Target, an archaeal 6-pyruvoyl-tetrahydropterin synthase: MSTLEIDGGYAGIRFSACHFIPQHEKCSRLHGHSYIVRLRLEGEIGENGMIMDFVVLKKKLKEMIDEMDHAVLLPARSEIVKITAEEDSVLVDNCGKKYMFPRMDVRMLDVPTTTAEEMSKMMAEKLVNEIKIPENVRSLSVGLDEERGQTAWYTVVLQ

Starting minibinder, 64 residues: QRYRIIALKPNQWIILSERSGSYELFVSRKGDRFVARANGKTPVFDSEDAALDFLDEFKRLLSR

The two are predicted to dock like this:
């Protein structure tokens, strides 16, 4: 069993975004992070001598995070945060805190909350669905840092 | 698939791009009617089923 890792902190796989976590003392206020993305693949070394091509993985990671960079991230599946889409804006009611954002500044994530744990899960599942993962890969994990020194990991078990 | 239909609380459906996190259109419940905003147009439907059929069709066209 071998491991392939991309450390976004070193490889420059980062994005800036703002969000809030409802019903949290401080994190319920709109605030931002410089997110760092990490990727791990575990598996057997394939017939070509690789677990998977780093270039393909880096390209897909960068494409994915570019969509979230410089954005307001909203939890589309939230039971708590009320979101109203308009033609040119998005209206948000976070437990009485009301916002209006330009539509173009918003990225709605298919998550119930924008915690690092839910975001890393979404990102891992998205990668598994969007790239052709070789059969020799047994798991794919995404790690997400909201700041240095703390990472939320999510693992998709494959074979 | 690249697009999903998501129910936004309290009274909307959107077609969400899974890749970008942008929405392509929305349908709002307005009393007994459903009003869509798509490409500058505002189609109106008298039932939820008609509105959902419109959303499914639009999603299929986007996914081609």
């Amino acid at each position: 069993m071998s491991t392939l890792e991309i450390d976004g902190g070193y490889a420059g796989i980062r994005f800036s975004a703002c969000h809030f976590i409802p019903q949290h003392e401080k994190c319920s206020r709109l605030h931002g992070h410089s997110y760092i993305v990490r990727l791990r693949l575990e598996g057997e070394i394939g017939e070509n001598g690789m677990i998977m091509d780093f270039v393909v993985l880096k390209k897909k990671l960068k494409e994915m995070i570019d969509e979230m960079d410089h954005a307001v991230l909203l939890p589309a599946r939230s039971e708590i945060v009320k979101i109203t889409a308009e033609e040119d804006s998005v209206l948000v009611d976070n437990c009485g805190k009301k916002y209006m954002f330009p539509r173009m500044d918003v990225r709605m994530l298919d998550v119930p909350t924008t915690t690092a744990e839910e975001m890393s899960k979404m990102m891992a599942e998205k990668l598994v669905n969007e790239i052709k993962i070789p059969e020799n890969v047994r798991s794919l994990s995404v790690g997400l840092d909201e700041e240095r020194g703390q990472t939320a990991w999510y693992t998709v078990v494959l074979q | 698939q690249r697009y999903r239909i998501i129910a936004l609380k309290p009274n909307q459906w959107i077609i969400l791009s899974e890749r970008s996190g942008s929405y392509e259109l929305f349908v709002s419940r307005k009393g007994d009617r459903f009003v869509a905003r798509a490409n500058g147009k505002t189609p109106v439907f008298d039932s939820e089923d008609a509105a959902l059929d419109f959303l499914d069709e639009f999603k299929r066209l986007l996914s081609r």

The binder sets its strands and a loop against the target's strands around A85 and M108. Bordering the site are target loops carrying A76, E87 and D110, and helices carrying E67, R103 and K126. All structures and binding effects here are computed predictions, not laboratory measurements.

## Variant 1: Y23L

Is the interaction with the target likely to be reinforced by Y23L?

Prediction: No, it is likely undermined severely. Y23, in the binder's third strand, packs against target A85, V90, R103 and M108 and hydrogen-bonds to the backbone of E86 and S89. Leucine, lacking both ring and hydroxyl, yields no reliably modelled complex.

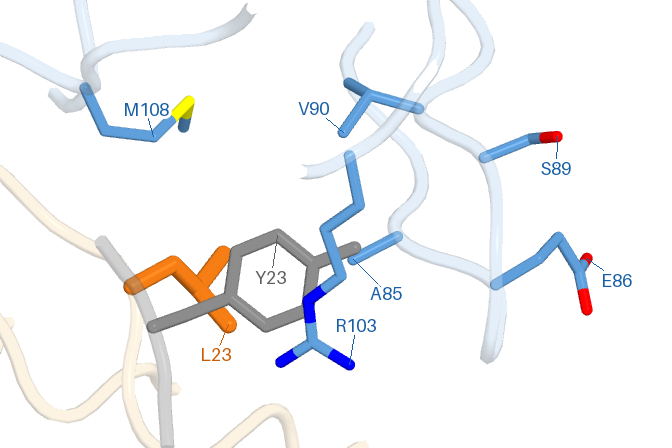
Y23L with target A85, V90, R103 and M108 (old side chain gray, new orange, target residues blue). Dashes in these pictures mark polar contacts in a single prediction; only those that persist from model to model count as bonds in the text.

## Variant 2: L8I/R19L

If L8I/R19L were the only difference from the starting design, would binding remain the same?

Prediction: No, it would decrease. In the first strand, I8 keeps leucine's contacts with target A76 and I83 but misses M108. In the loop, L19 gives up arginine's salt bridge to target E67 and backbone hydrogen bond to K126. Either mutation could be responsible.

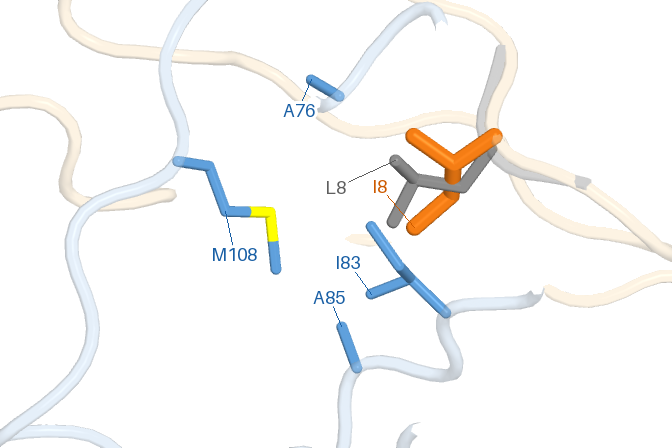
L8I with target A76, I83 and M108.

## Variant 3: Y23F

True or false: relative to the starting design, Y23F would favor binding.

Prediction: False; it would disfavor binding. The ring packs as before, but the hydrogen bonds to target E86 and S89 vanish, as does binder K9's backbone bond to target I83. Tyrosine's hydroxyl appears to add something that packing alone cannot.

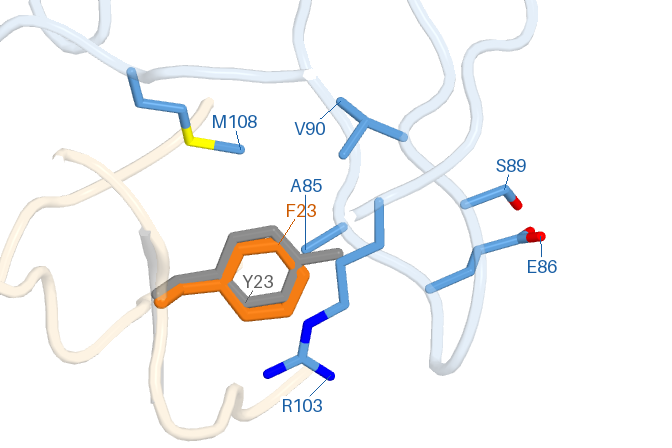
Y23F with target E86, S89, V90 and M108.

## Variant 4: I6L

Is the binder worse after I6L?

Prediction: Yes, it binds worse. This first-strand side chain moves from target A76 to D110. A charged aspartate is probably a poorer partner for a hydrocarbon than alanine is.

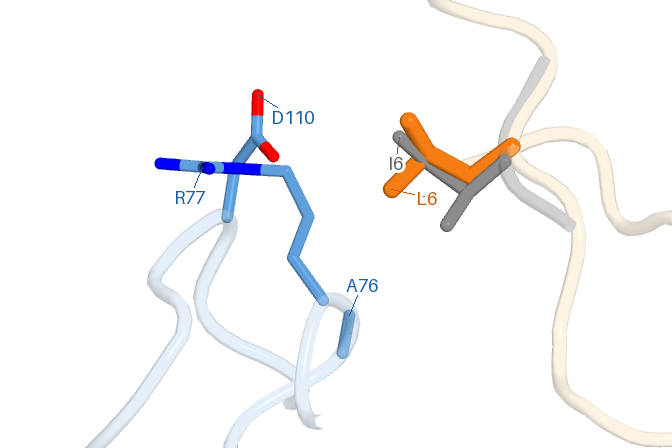
I6L with target A76, R77 and D110.

## Variant 5: E18D/Y23R

Is E18D/Y23R likely to reinforce the interaction?

Prediction: No, it likely undermines it badly, leaving no dependable pose. Binder loop residue E18, whose backbone bonds to target K126, is shortened, while Y23's ring gives way to a positive charge near target R103. Losing tyrosine could suffice, but the effects cannot be separated.

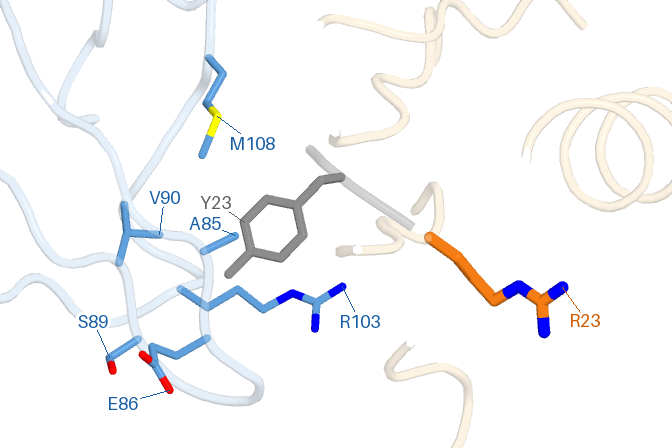
Y23R laid onto the earlier pose, with target V90, R103 and M108.

## Variant 6: K9S

With K9S as the only change, would binding remain the same?

Prediction: No, it would increase. First-strand K9 has a backbone hydrogen bond to target I83, whereas serine makes no lasting contact, and binder Q12 also leaves target T84. These contacts do not explain the gain. K9S is carried forward.

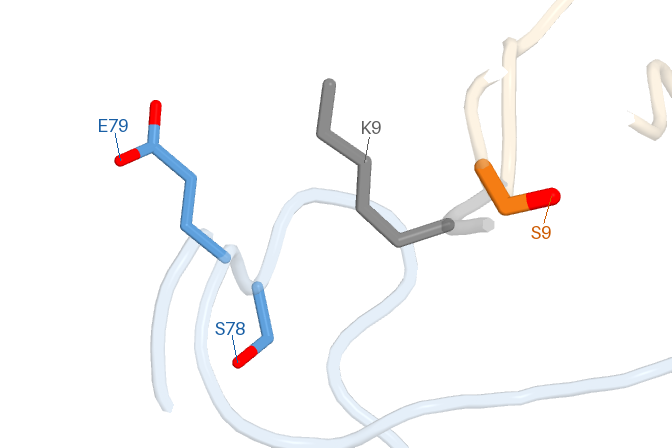
K9S with target S78 and E79.

## Variant 7: S28R

True or false: relative to the best design so far, S28R would favor binding.

Prediction: False; it would disfavor binding. Third-strand S28 makes no persistent target contact. Arginine reaches the backbone of target A85, but binder F26 loses its packing against target E87, which may outweigh the new hydrogen bond.

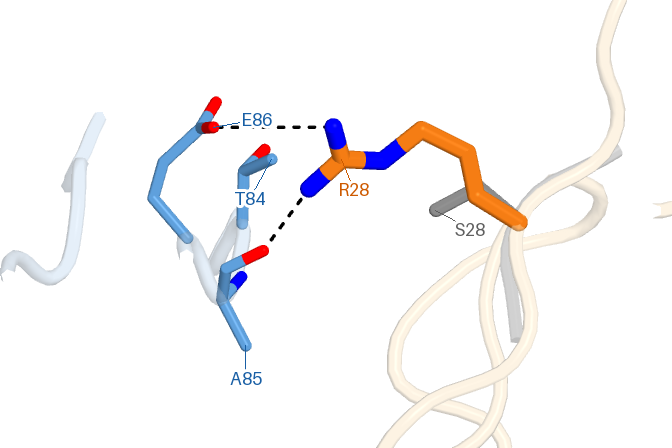
S28R with target T84, A85 and E86.

## Variant 8: S22D

Does S22D make a worse binder than the best design so far?

Prediction: No, it binds better. Third-strand S22 only grazes target R107, whereas aspartate forms a salt bridge with target R103. A negative charge seems well suited to this arginine-bearing patch. S22D joins K9S.

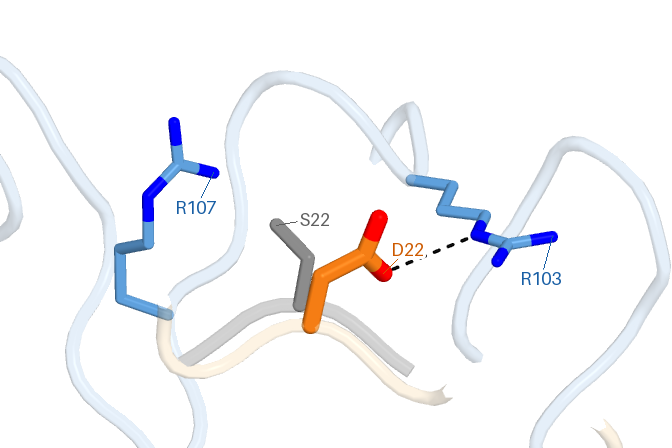
S22D with target R103 and R107.

## Variant 9: G21E

Is the interaction likely to be reinforced by G21E?

Prediction: No, it is likely weakened sharply. G21, in the binder's third strand, pairs backbone to backbone with target M108. Glutamate yields no trustworthy pose, perhaps because it brings a charge against a partly nonpolar surface.

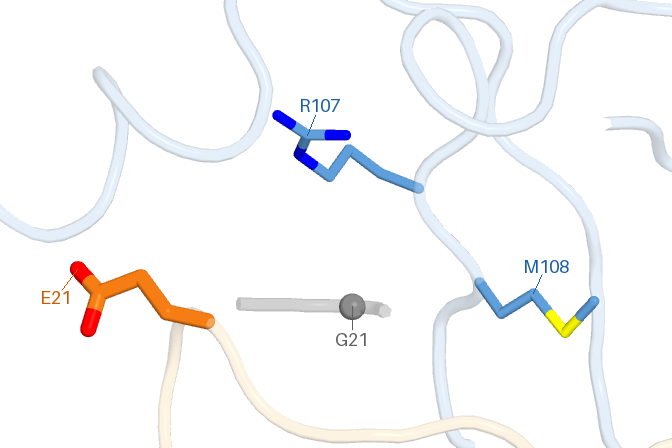
G21E laid onto the earlier pose, with target R107 and M108.

## Variant 10: G21I

If G21I alone were added to the best design so far, would binding remain the same?

Prediction: No, it would decrease greatly, again without a reliable pose. Isoleucine is uncharged, but its branch next to the backbone may fit poorly where glycine pairs with target M108.

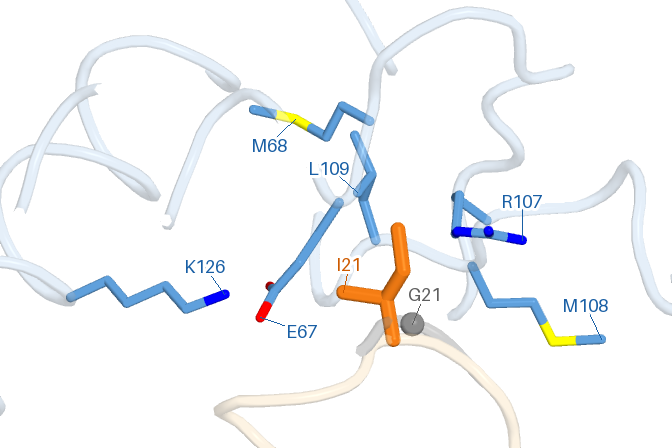
G21I with target E67, M68, M108 and L109.

## Variant 11: Q12A

True or false: Q12A would favor binding.

Prediction: False; it would strongly disfavor binding. Second-strand Q12 rests on target A85 and hydrogen-bonds to its backbone. Alanine, short and without an amide, does neither. Binder L8 also loses target M108, while binder L16 gains target D110.

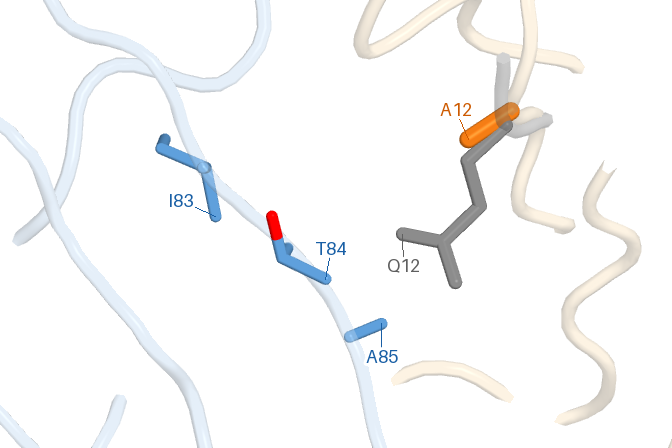
Q12A with target I83, T84 and A85.

## Variant 12: R19N

Is the binder worse after R19N than the best design so far?

Prediction: No, it binds about the same. In this background, loop residue R19 only brushes target E67 and K126, and asparagine still brushes E67, so there is apparently little to lose. R19 stays.

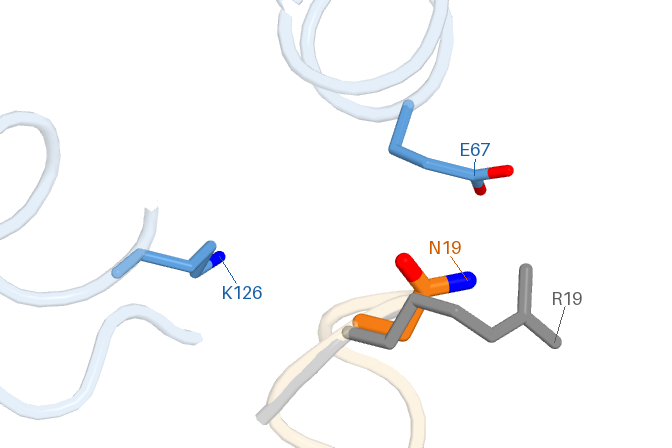
R19N with target E67 and K126.

## Variant 13: S20R/G21F

Is S20R/G21F likely to reinforce the interaction?

Prediction: Yes, it likely does. F21 keeps the backbone pairing with target M108 and packs against target E67, M68, R107, M108, L109, M122 and K126. In the loop, R20 loses serine's backbone bond to target R107 and makes only glancing contact.

A flat ring may fit where glutamate and isoleucine do not, but neither mutation is tried alone, so the credit belongs to the pair. Both are carried forward.

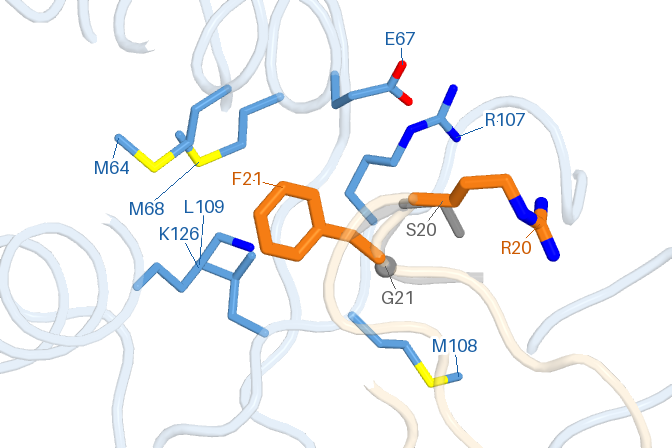
S20R/G21F with target E67, M68, R107, M108, L109 and K126.

## Variant 14: Q12A

If Q12A were the only difference from this updated design, would binding remain the same?

Prediction: No, it would drop steeply. The packing and hydrogen bond at target A85 disappear again, and the added contacts of binder F21 evidently cannot compensate.

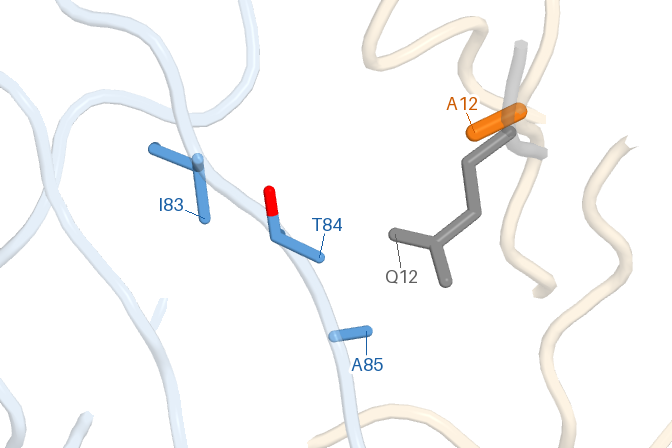
Q12A with target I83, T84 and A85.

## Variant 15: Y23W

True or false: relative to the best design so far, Y23W would favor binding.

Prediction: False; it would heavily disfavor binding, and no convincing pose emerges. Tryptophan is aromatic but probably too bulky between target A85, V90 and M108, and it lacks the hydroxyl that reaches E86 and S89.

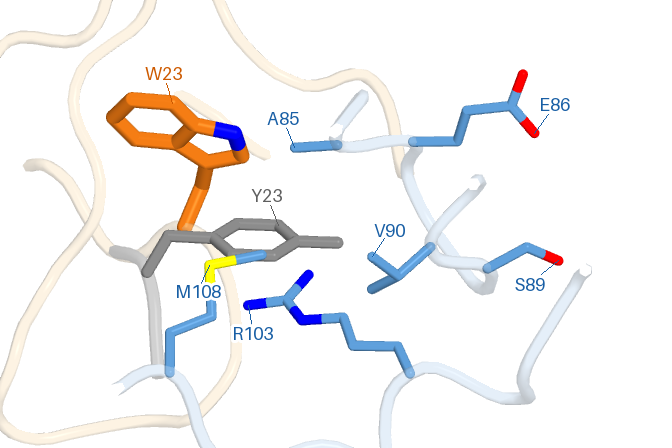
Y23W laid onto the earlier pose, with target A85, E86, S89, V90 and M108.

## Variant 16: E18R

Is the binder worse after E18R?

Prediction: Yes, it binds far worse, with no reliable pose. Binder E18 lies near the like-charged target D110, so reversing its charge looks attractive. However, its backbone bonds to target K126, which might repel arginine. The contacts leave the cause unsettled.

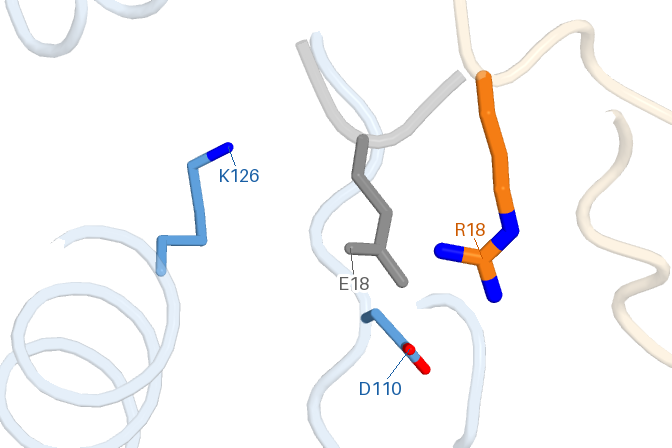
E18R laid onto the earlier pose, with target D110 and K126.

## Variant 17: F26A

Is the interaction likely to be reinforced by F26A?

Prediction: No, it is likely undermined. Third-strand F26 covers target A85, E86 and E87, contacts that alanine loses. Binder Y23 also loses target S89 and V90, suggesting that F26 helps seat the tyrosine.

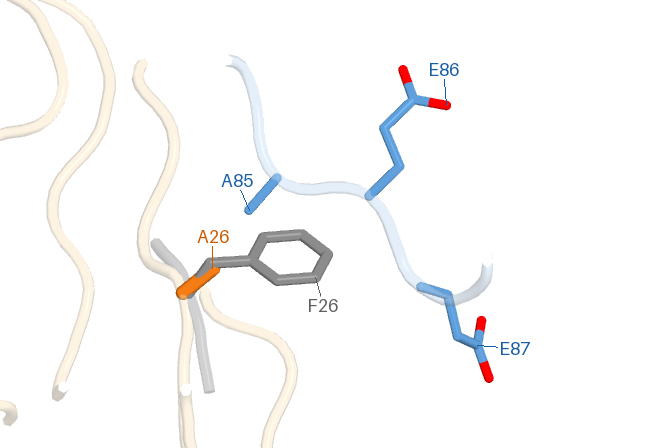
F26A with target A85, E86 and E87.

## The best design

Variant 13, carrying K9S/S20R/G21F/S22D, is the best overall. It has a confidently modelled interface and is predicted to bind far better than the starting design.

Final sequence: QRYRIIALSPNQWIILSERRFDYELFVSRKGDRFVARANGKTPVFDSEDAALDFLDEFKRLLSR

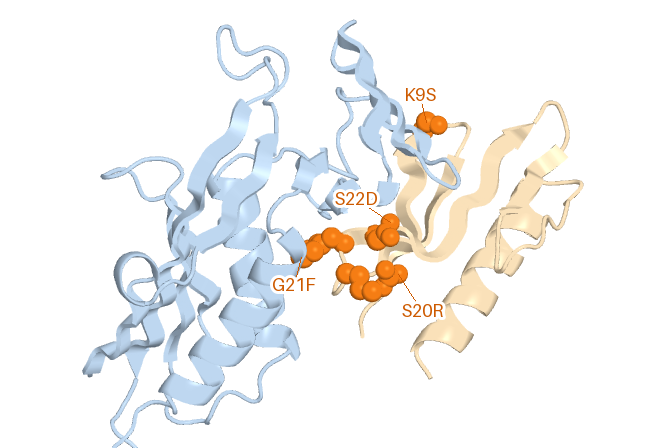
The final complex, with the target pale blue, the binder pale orange and side chains that differ from the start as orange spheres.

## What this target wants

The predictions favor a binder that combines close packing with hydrogen bonds to the target's backbone. Binder position 23 calls for tyrosine, with its ring against target V90 and M108 and its hydroxyl toward E86 and S89. Glutamine at binder position 12 and phenylalanine at 26 hold the region around target A85.

They also favor aspartate at binder position 22, facing target R103, and phenylalanine at 21, paired with arginine at 20, reaching toward target M68, L109 and M122. Elsewhere in the binder, they prefer isoleucine at 6, serine at 9 and glutamate at 18, while 19 tolerates asparagine.

The binder changes they warn against are replacing Y23, trimming Q12 or F26 to alanine, glutamate or isoleucine at 21, and arginine at 18 or 28. A new hydrogen bond or an apparently better charge match does not by itself ensure stronger predicted binding.